# Minibinder mutations against a PemK/MazF family toxin

The starting design is a helical minibinder of 67 residues that lays its third helix across the strands and loops of a type II toxin-antitoxin system PemK/MazF family toxin from Bacteroidota.

Target sequence: MVINQYDVALVSSEPTAGGDVRPPRPCVIISPNEMNRQVDTLVVAPMTVTSKSYPSRVPVRSNGHTGWVVLDQIRTVDRQQVSQVLGRLSQDETDEIKQVIKELFVD

Starting design: SEEEKEKKKAIKLLKKLKKKGASKKDIFEVAEELSEEMIKKYPSEFLILVEFFEEVMDVLEEVKKDQ

Structure prediction before any mutation:
Amino acid sequence: MVINQYDVALVSSEPTAGGDVRPPRPCVIISPNEMNRQVDTLVVAPMTVTSKSYPSRVPVRSNGHTGWVVLDQIRTVDRQQVSQVLGRLSQDETDEIKQVIKELFVD
Amino acid sequence: SEEEKEKKKAIKLLKKLKKKGASKKDIFEVAEELSEEMIKKYPSEFLILVEFFEEVMDVLEEVKKDQ
């Protein structure tokens, strides 16, 4: 499966010690393609529809729905936790993600 | 939309099972099946899927607390 930066991917959770299965979560692939192609680890930001407008979160709109890319919850996952690529964000959305990442972690 | 109606129908089924006293195991199995169906039917509707999974998690957490 080809996984590219700014794909929206379905990421599974690890089972708990009690055997509970949690539903998977759509996430945005943040890691650069050089990493995505060479390393078994990806960097992702989860998506949610239950959020306020925070500087660390980027709005995404599709078919009259609004969701958020939660860059304050960026994390690593194993490549094998990705079961499916669901789609891609727009150029405007990815540009905003780049700007927020710069503000949070670089500037 | 058809996707929104299907999401609502699936969540309603889970809540109905909980109300009728279905076992935790049965509710979790149905939630998994409904999740697989939603992913198969609407893979490109990722915001609907985000909303769906958040609502499923809410139901499953309620079921865990009632034990």

The binder's Phe46, Leu47, Val50 and Phe53 rest on largely nonpolar surface, with polar contacts around them. All structures are computed, and each effect on binding is a judgement from a modelled interface, never a measurement. Each round mutates the running best, initially the starting design. Mutated residues belong to the binder, and those they touch to the target.

## Round 1

Phenylalanine 46, which lies against target Val8, Met47, Leu86 and Leu89, is changed to aspartate. With this mutation, binding is predicted to weaken sharply. No reliable pose emerges, probably because a short, charged side chain is costly to bury on a hydrophobic patch.

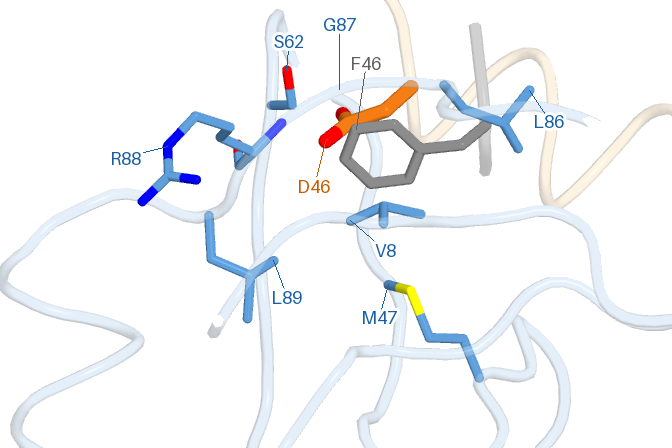
Phenylalanine 46 to aspartate near target Val8, Met47, Leu86 and Leu89, with the old side chain gray, the new orange and target residues blue. Throughout, dashed lines are the polar contacts of just the one model drawn; the discussion ignores those that don't recur across predictions.

## Round 2

Glutamate 4 to histidine, valine 50 to tyrosine and glutamate 54 to threonine come together. Glu4 hydrogen-bonds to target His65, Val50 contacts Pro26, Met47, Thr48 and Val49, and Glu54 hydrogen-bonds to Thr48, Thr50 and the Val49 backbone. In silico, the combination should lower affinity greatly. The binder cannot be placed with confidence. Crowding by tyrosine and lost hydrogen bonds are both plausible causes.

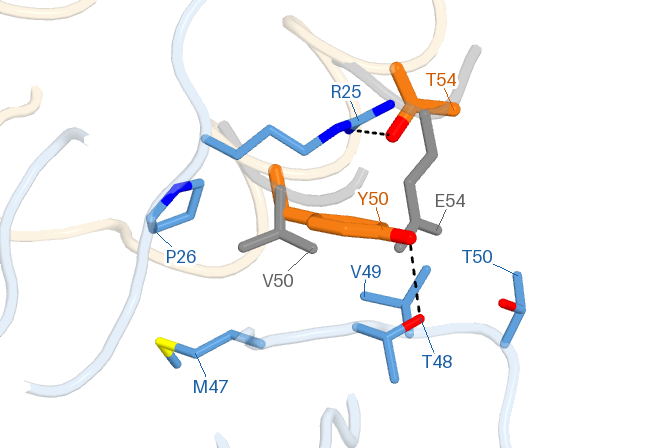
Valine 50 to tyrosine and glutamate 54 to threonine near target Pro26 and Met47 to Thr50.

## Round 3

The binder is changed by phenylalanine 46 to proline, again on the patch around target Val8 and Leu86. What follows for predicted binding is impairment. Proline retains only Val8, and its small ring presumably leaves much of the patch uncovered.

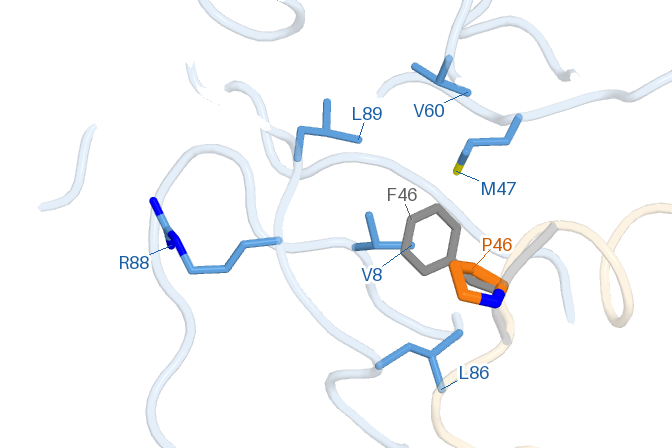
Phenylalanine 46 to proline near target Val8, Met47 and Leu86.

## Round 4

Glutamate 51, beside target Val49, becomes proline. As modelled, this seems to hurt binding badly. Val49 stays in contact, but binder Phe46 loses target Met47 and Leu47 loses Thr66. Proline lacks a backbone amide hydrogen and probably distorts the third helix.

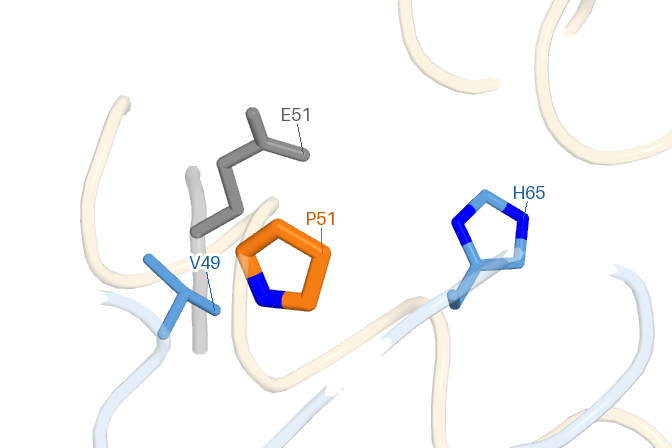
Glutamate 51 to proline near target Val49 and His65.

## Round 5

The mutations are isoleucine 39 to leucine, isoleucine 48 to valine and leucine 49 to alanine, replacing residues that touch target Leu10, His65 and Leu86, respectively. If all three are introduced, binding is expected to weaken. Leu39 moves to Leu86, Val48 keeps His65 and Ala49 only grazes the target, while binder Glu61 loses its salt bridge to Arg22. Reduced nonpolar bulk may contribute, though no mutation is isolated.

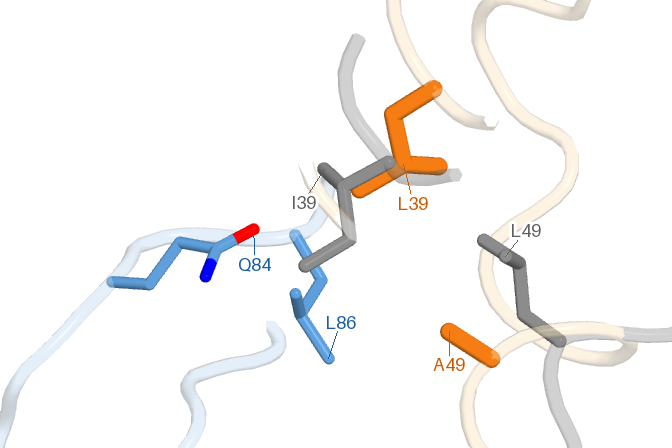
Isoleucine 39 to leucine and leucine 49 to alanine near target Gln84 and Leu86, with the old binder laid onto the new pose.

## Round 6

This round combines serine 44 to tyrosine, phenylalanine 46 to methionine and methionine 57 to tyrosine. Ser44 brushes target Leu86, Phe46 covers the Val8 patch, and Met57 meets Arg22 and Pro23. Computationally, affinity should fall steeply. Both tyrosines add contacts, but Met46 reaches only Val8 and Gly87. Losing the aromatic ring there may outweigh the gains.

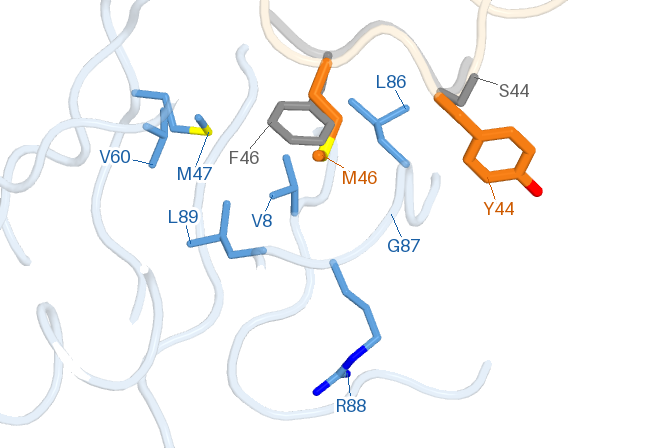
Phenylalanine 46 to methionine and serine 44 to tyrosine near target Val8, Leu86 and Gly87.

## Round 7

The binder receives leucine 47 to alanine, glutamate 51 to serine and glutamate 54 to histidine. Leu47 nestles against target Val60 to Ser62 and His65 to Gly67, while both glutamates contact Val49. The predicted consequence is severe impairment. No dependable pose is found, perhaps because both the leucine's packing and Glu54's hydrogen bonds are disturbed.

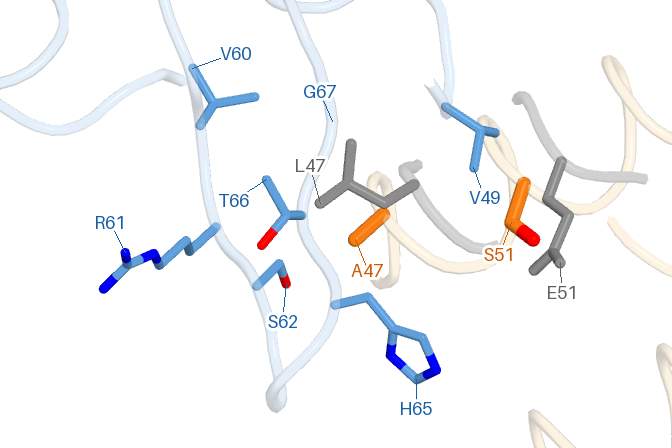
Leucine 47 to alanine and glutamate 51 to serine near target Val49, Val60 and His65.

## Round 8

Glutamate 45, a loop residue hydrogen-bonded to target Asn63, becomes tryptophan. In the prediction, this appears to harm binding considerably. The indole hardly reaches Asn63, and binder Glu4 loses its bond to His65. A bulky ring seems a poor substitute at this polar edge.

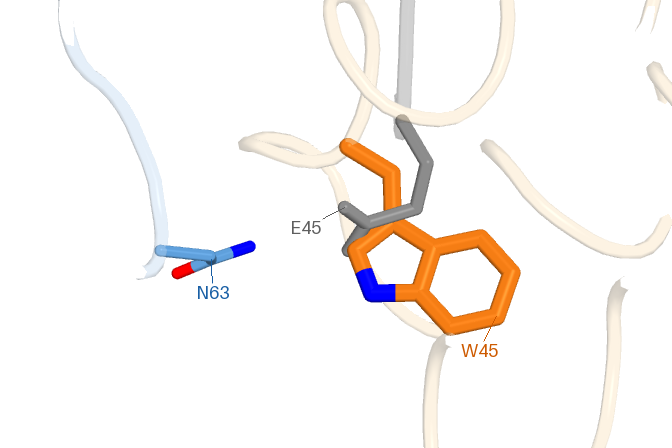
Glutamate 45 to tryptophan near target Asn63.

## Round 9

Phenylalanine 46 to glutamate revisits the patch of target Val8, Met47, Leu86 and Leu89. If it is introduced, binding is predicted to weaken greatly. Glutamate touches Val8, Leu86 and Gly87 and hydrogen-bonds to the Arg88 backbone, but misses Met47 and Leu89. As with aspartate, charge apparently suits this site poorly.

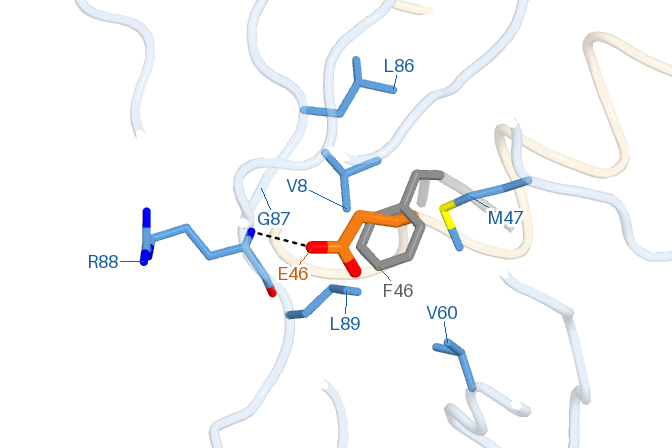
Phenylalanine 46 to glutamate near target Val8, Leu86 and Arg88.

## Round 10

Phenylalanine 53, set among target Leu10, Pro23, Pro24 and Pro26, becomes arginine. In silico, this should lower affinity. Arginine keeps Pro23 and hydrogen-bonds to the Pro24 backbone, but gives up Leu10 and Pro26. An aromatic face probably complements these nonpolar residues better.

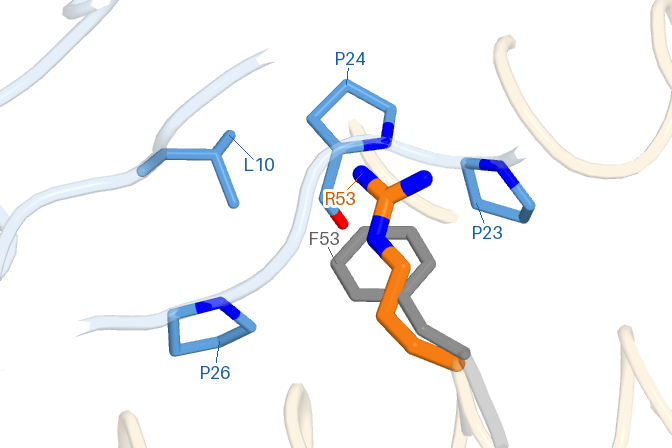
Phenylalanine 53 to arginine near target Leu10, Pro23, Pro24 and Pro26.

## Round 11

The second helix is changed by phenylalanine 28 to tyrosine, where the ring just skims target Val21. No net effect on binding is predicted, and the mutation is not kept. Tyr28 hydrogen-bonds to Asp20 while binder Glu61 loses its salt bridge to Arg22, changes that may cancel.

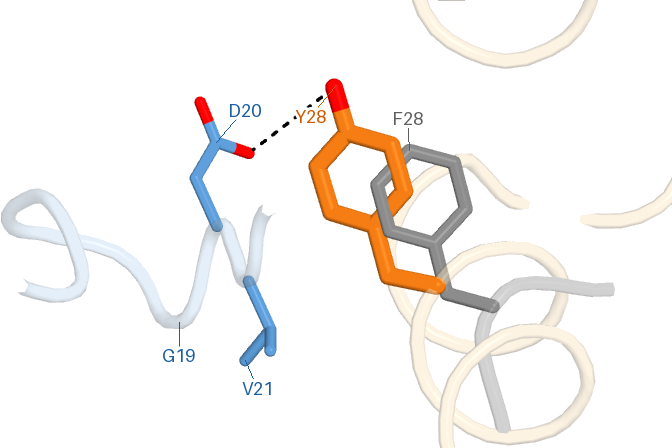
Phenylalanine 28 to tyrosine near target Asp20 and Val21.

## Round 12

Leucine 47, lodged between target Val60 and Gly67, becomes methionine. As computed, this seems to hurt binding. The new side chain reaches the target's own Met47 but loses Arg61, Ser62 and Thr66, suggesting that branched leucine fits this surface better.

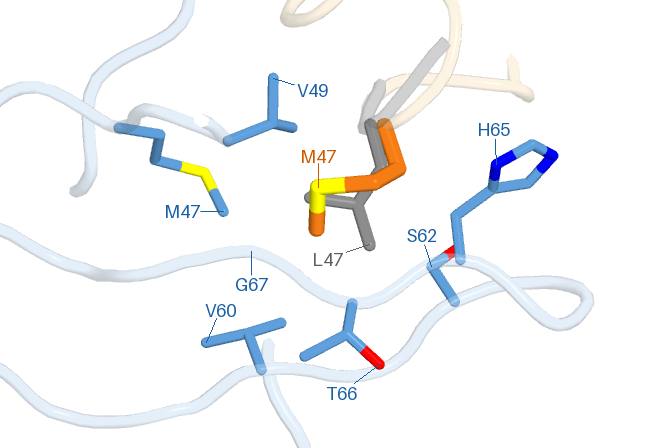
Leucine 47 to methionine near target Met47, Val60, Ser62 and His65.

## Round 13

Phenylalanine 46, still on target Val8, Met47, Leu86 and Leu89, becomes tyrosine. With this mutation, binding is predicted to improve, and the variant becomes the running best. Tyr46 holds Val8, Met47 and Leu86 and trades Leu89 for Ser62. It likely preserves aromatic packing while offering a hydroxyl to the patch's polar rim.

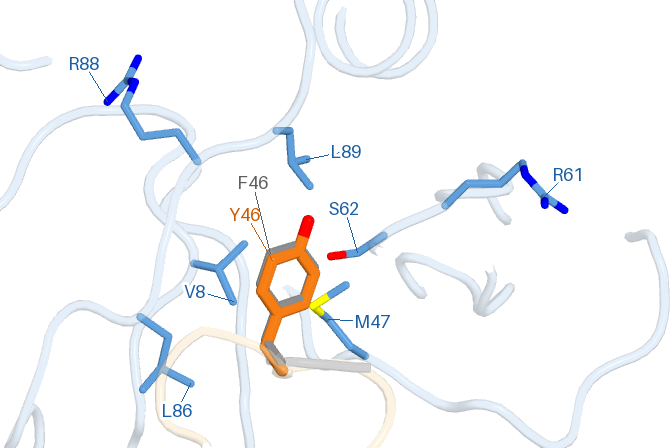
Phenylalanine 46 to tyrosine near target Val8, Met47, Ser62 and Leu86.

## Round 14

On the Tyr46 design, isoleucine 39, which touches target Leu10, becomes valine. In silico, this should leave affinity about the same, and isoleucine stays. Valine still meets Leu10, so the extra carbon appears dispensable.

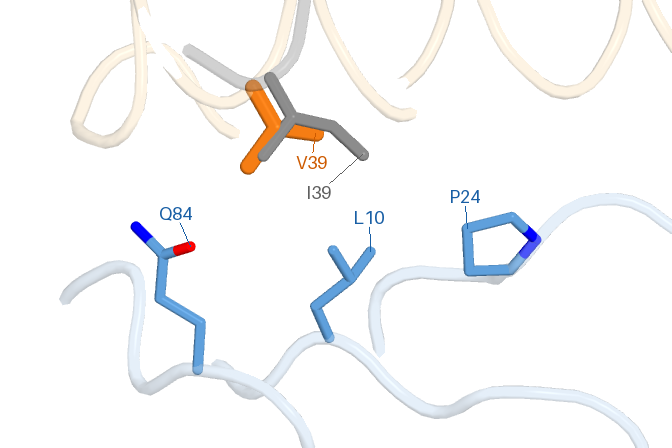
Isoleucine 39 to valine near target Leu10.

## Round 15

The binder is changed by leucine 60 to valine, at a position with only glancing contact to target Val21 and Pro23. No net change in binding is expected, and leucine is retained. Valine still skims Val21, and this peripheral position probably contributes little.

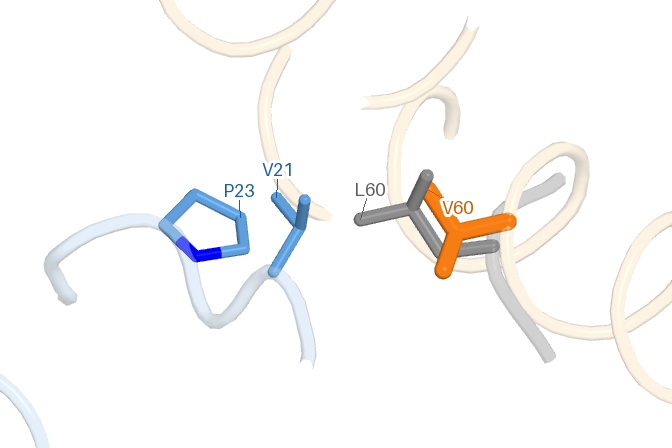
Leucine 60 to valine near target Val21 and Pro23.

## Round 16

Serine 35 to valine, phenylalanine 53 to glutamine and glutamate 54 to valine are combined. Ser35 has no stable contact, Phe53 lies among target Leu10 and the prolines, and Glu54 hydrogen-bonds around Thr48. In the model, the set seems to hurt binding badly. The pose shifts, Val35 scarcely reaches the target, Gln53 loses Pro23, and Val54 merely rests on Val49. Removing both the ring and the carboxylate may unseat the helix.

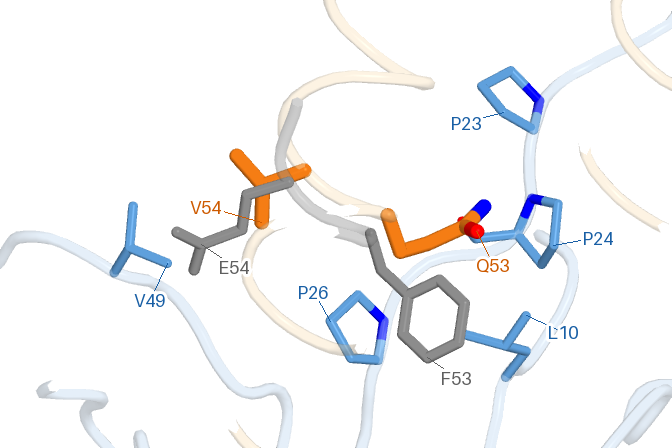
Phenylalanine 53 to glutamine and glutamate 54 to valine near target Leu10, Pro24 and Val49, with the old binder laid onto the new pose.

## Round 17

The mutations are isoleucine 48 to leucine, valine 50 to leucine and methionine 57 to glutamate. Ile48 touches target His65, Val50 lies on Pro26 and Met47 to Val49, and Met57 meets Arg22 and Pro23. If they are introduced together, binding is predicted to improve, and all three enter the running best. The leucines keep their predecessors' partners, Glu57 forms a salt bridge with Arg25, and binder Glu51 gains a hydrogen bond to His65. Charge pairing and leucine's greater helix propensity could both help, but their shares cannot be separated.

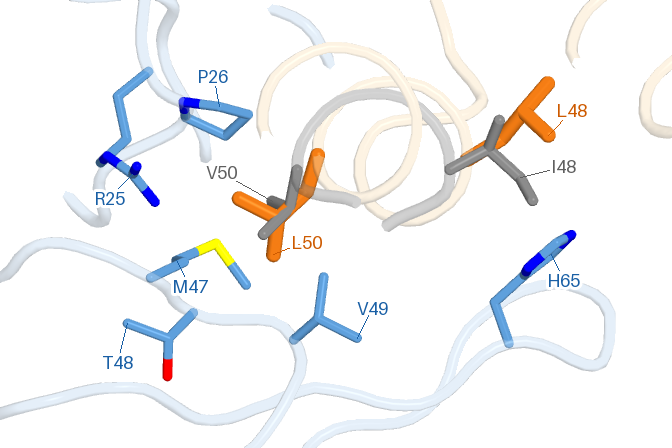
Valine 50 to leucine and isoleucine 48 to leucine near target Pro26, Met47, Val49 and His65.

## Round 18

This round makes phenylalanine 28 to leucine, leucine 49 to phenylalanine and leucine 60 to phenylalanine. Phe28 now rests on target Asp20, Leu49 on Leu86, and Leu60 lightly on Val21 and Pro23. Computationally, affinity should drop sharply. Leu28 meets Val21 and Pro23, Phe49 keeps Leu86, and Phe60 contacts Pro23. Small losses elsewhere do not readily explain so large a decline.

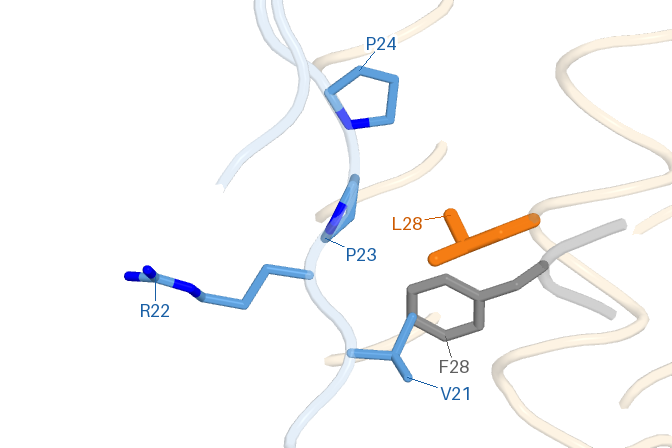
Phenylalanine 28 to leucine near target Val21 and Pro23, with the old binder laid onto the new pose.

## Round 19

The binder is changed by glutamate 32 to methionine, tyrosine 42 to phenylalanine and serine 44 to glycine. Of these, only Ser44 touches the target, brushing Leu86. What follows for predicted binding is enhancement, and all three are kept. Met32 settles on Pro24, Gly44 makes a backbone-to-backbone hydrogen bond with Leu86, and Phe42 has no lasting contact. Glycine's flexibility may let the loop approach, though no mutation is tested alone.

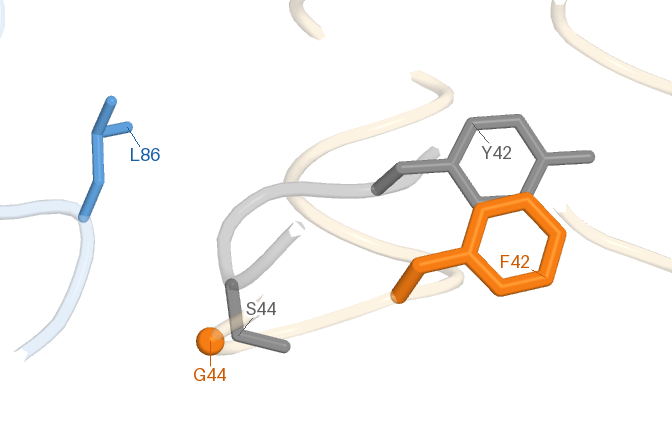
Serine 44 to glycine and tyrosine 42 to phenylalanine near target Leu86.

## The final design and the target's preferences

The best design carries the mutations of rounds 13, 17 and 19. Its interface is confidently modelled, and it is predicted to bind far better than the start.

Final design: SEEEKEKKKAIKLLKKLKKKGASKKDIFEVAMELSEEMIKKFPGEYLLLLEFFEEVEDVLEEVKKDQ

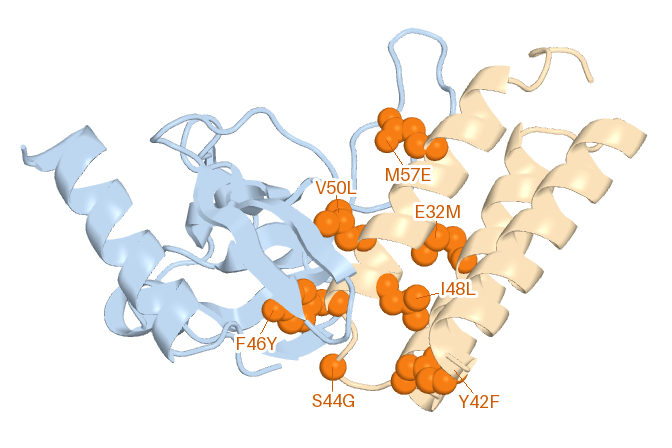
The final complex, with the target pale blue, the binder pale orange and side chains that differ from the start as orange spheres.

The predictions favor a nonpolar core on the binder's third helix: an aromatic at 46, preferably tyrosine, on target Val8, Met47, Leu86 and Leu89; leucine at 47 along Val60 to Thr66; and phenylalanine at 53 against Leu10, Pro23 and Pro24. Around this core they favor glutamate at 45, facing Asn63.

Support from combined mutations is less direct. It points to an aliphatic residue such as leucine at 50, glutamates at 54 and 57 facing the target's Arg25, methionine at 32 on Pro24, and glycine at 44 beside the Leu86 backbone. Positions 28, 39 and 60 each tolerate a conservative change made alone. The predictions argue against charge at 46 or 53, proline at 46 or 51, methionine at 47 and tryptophan at 45.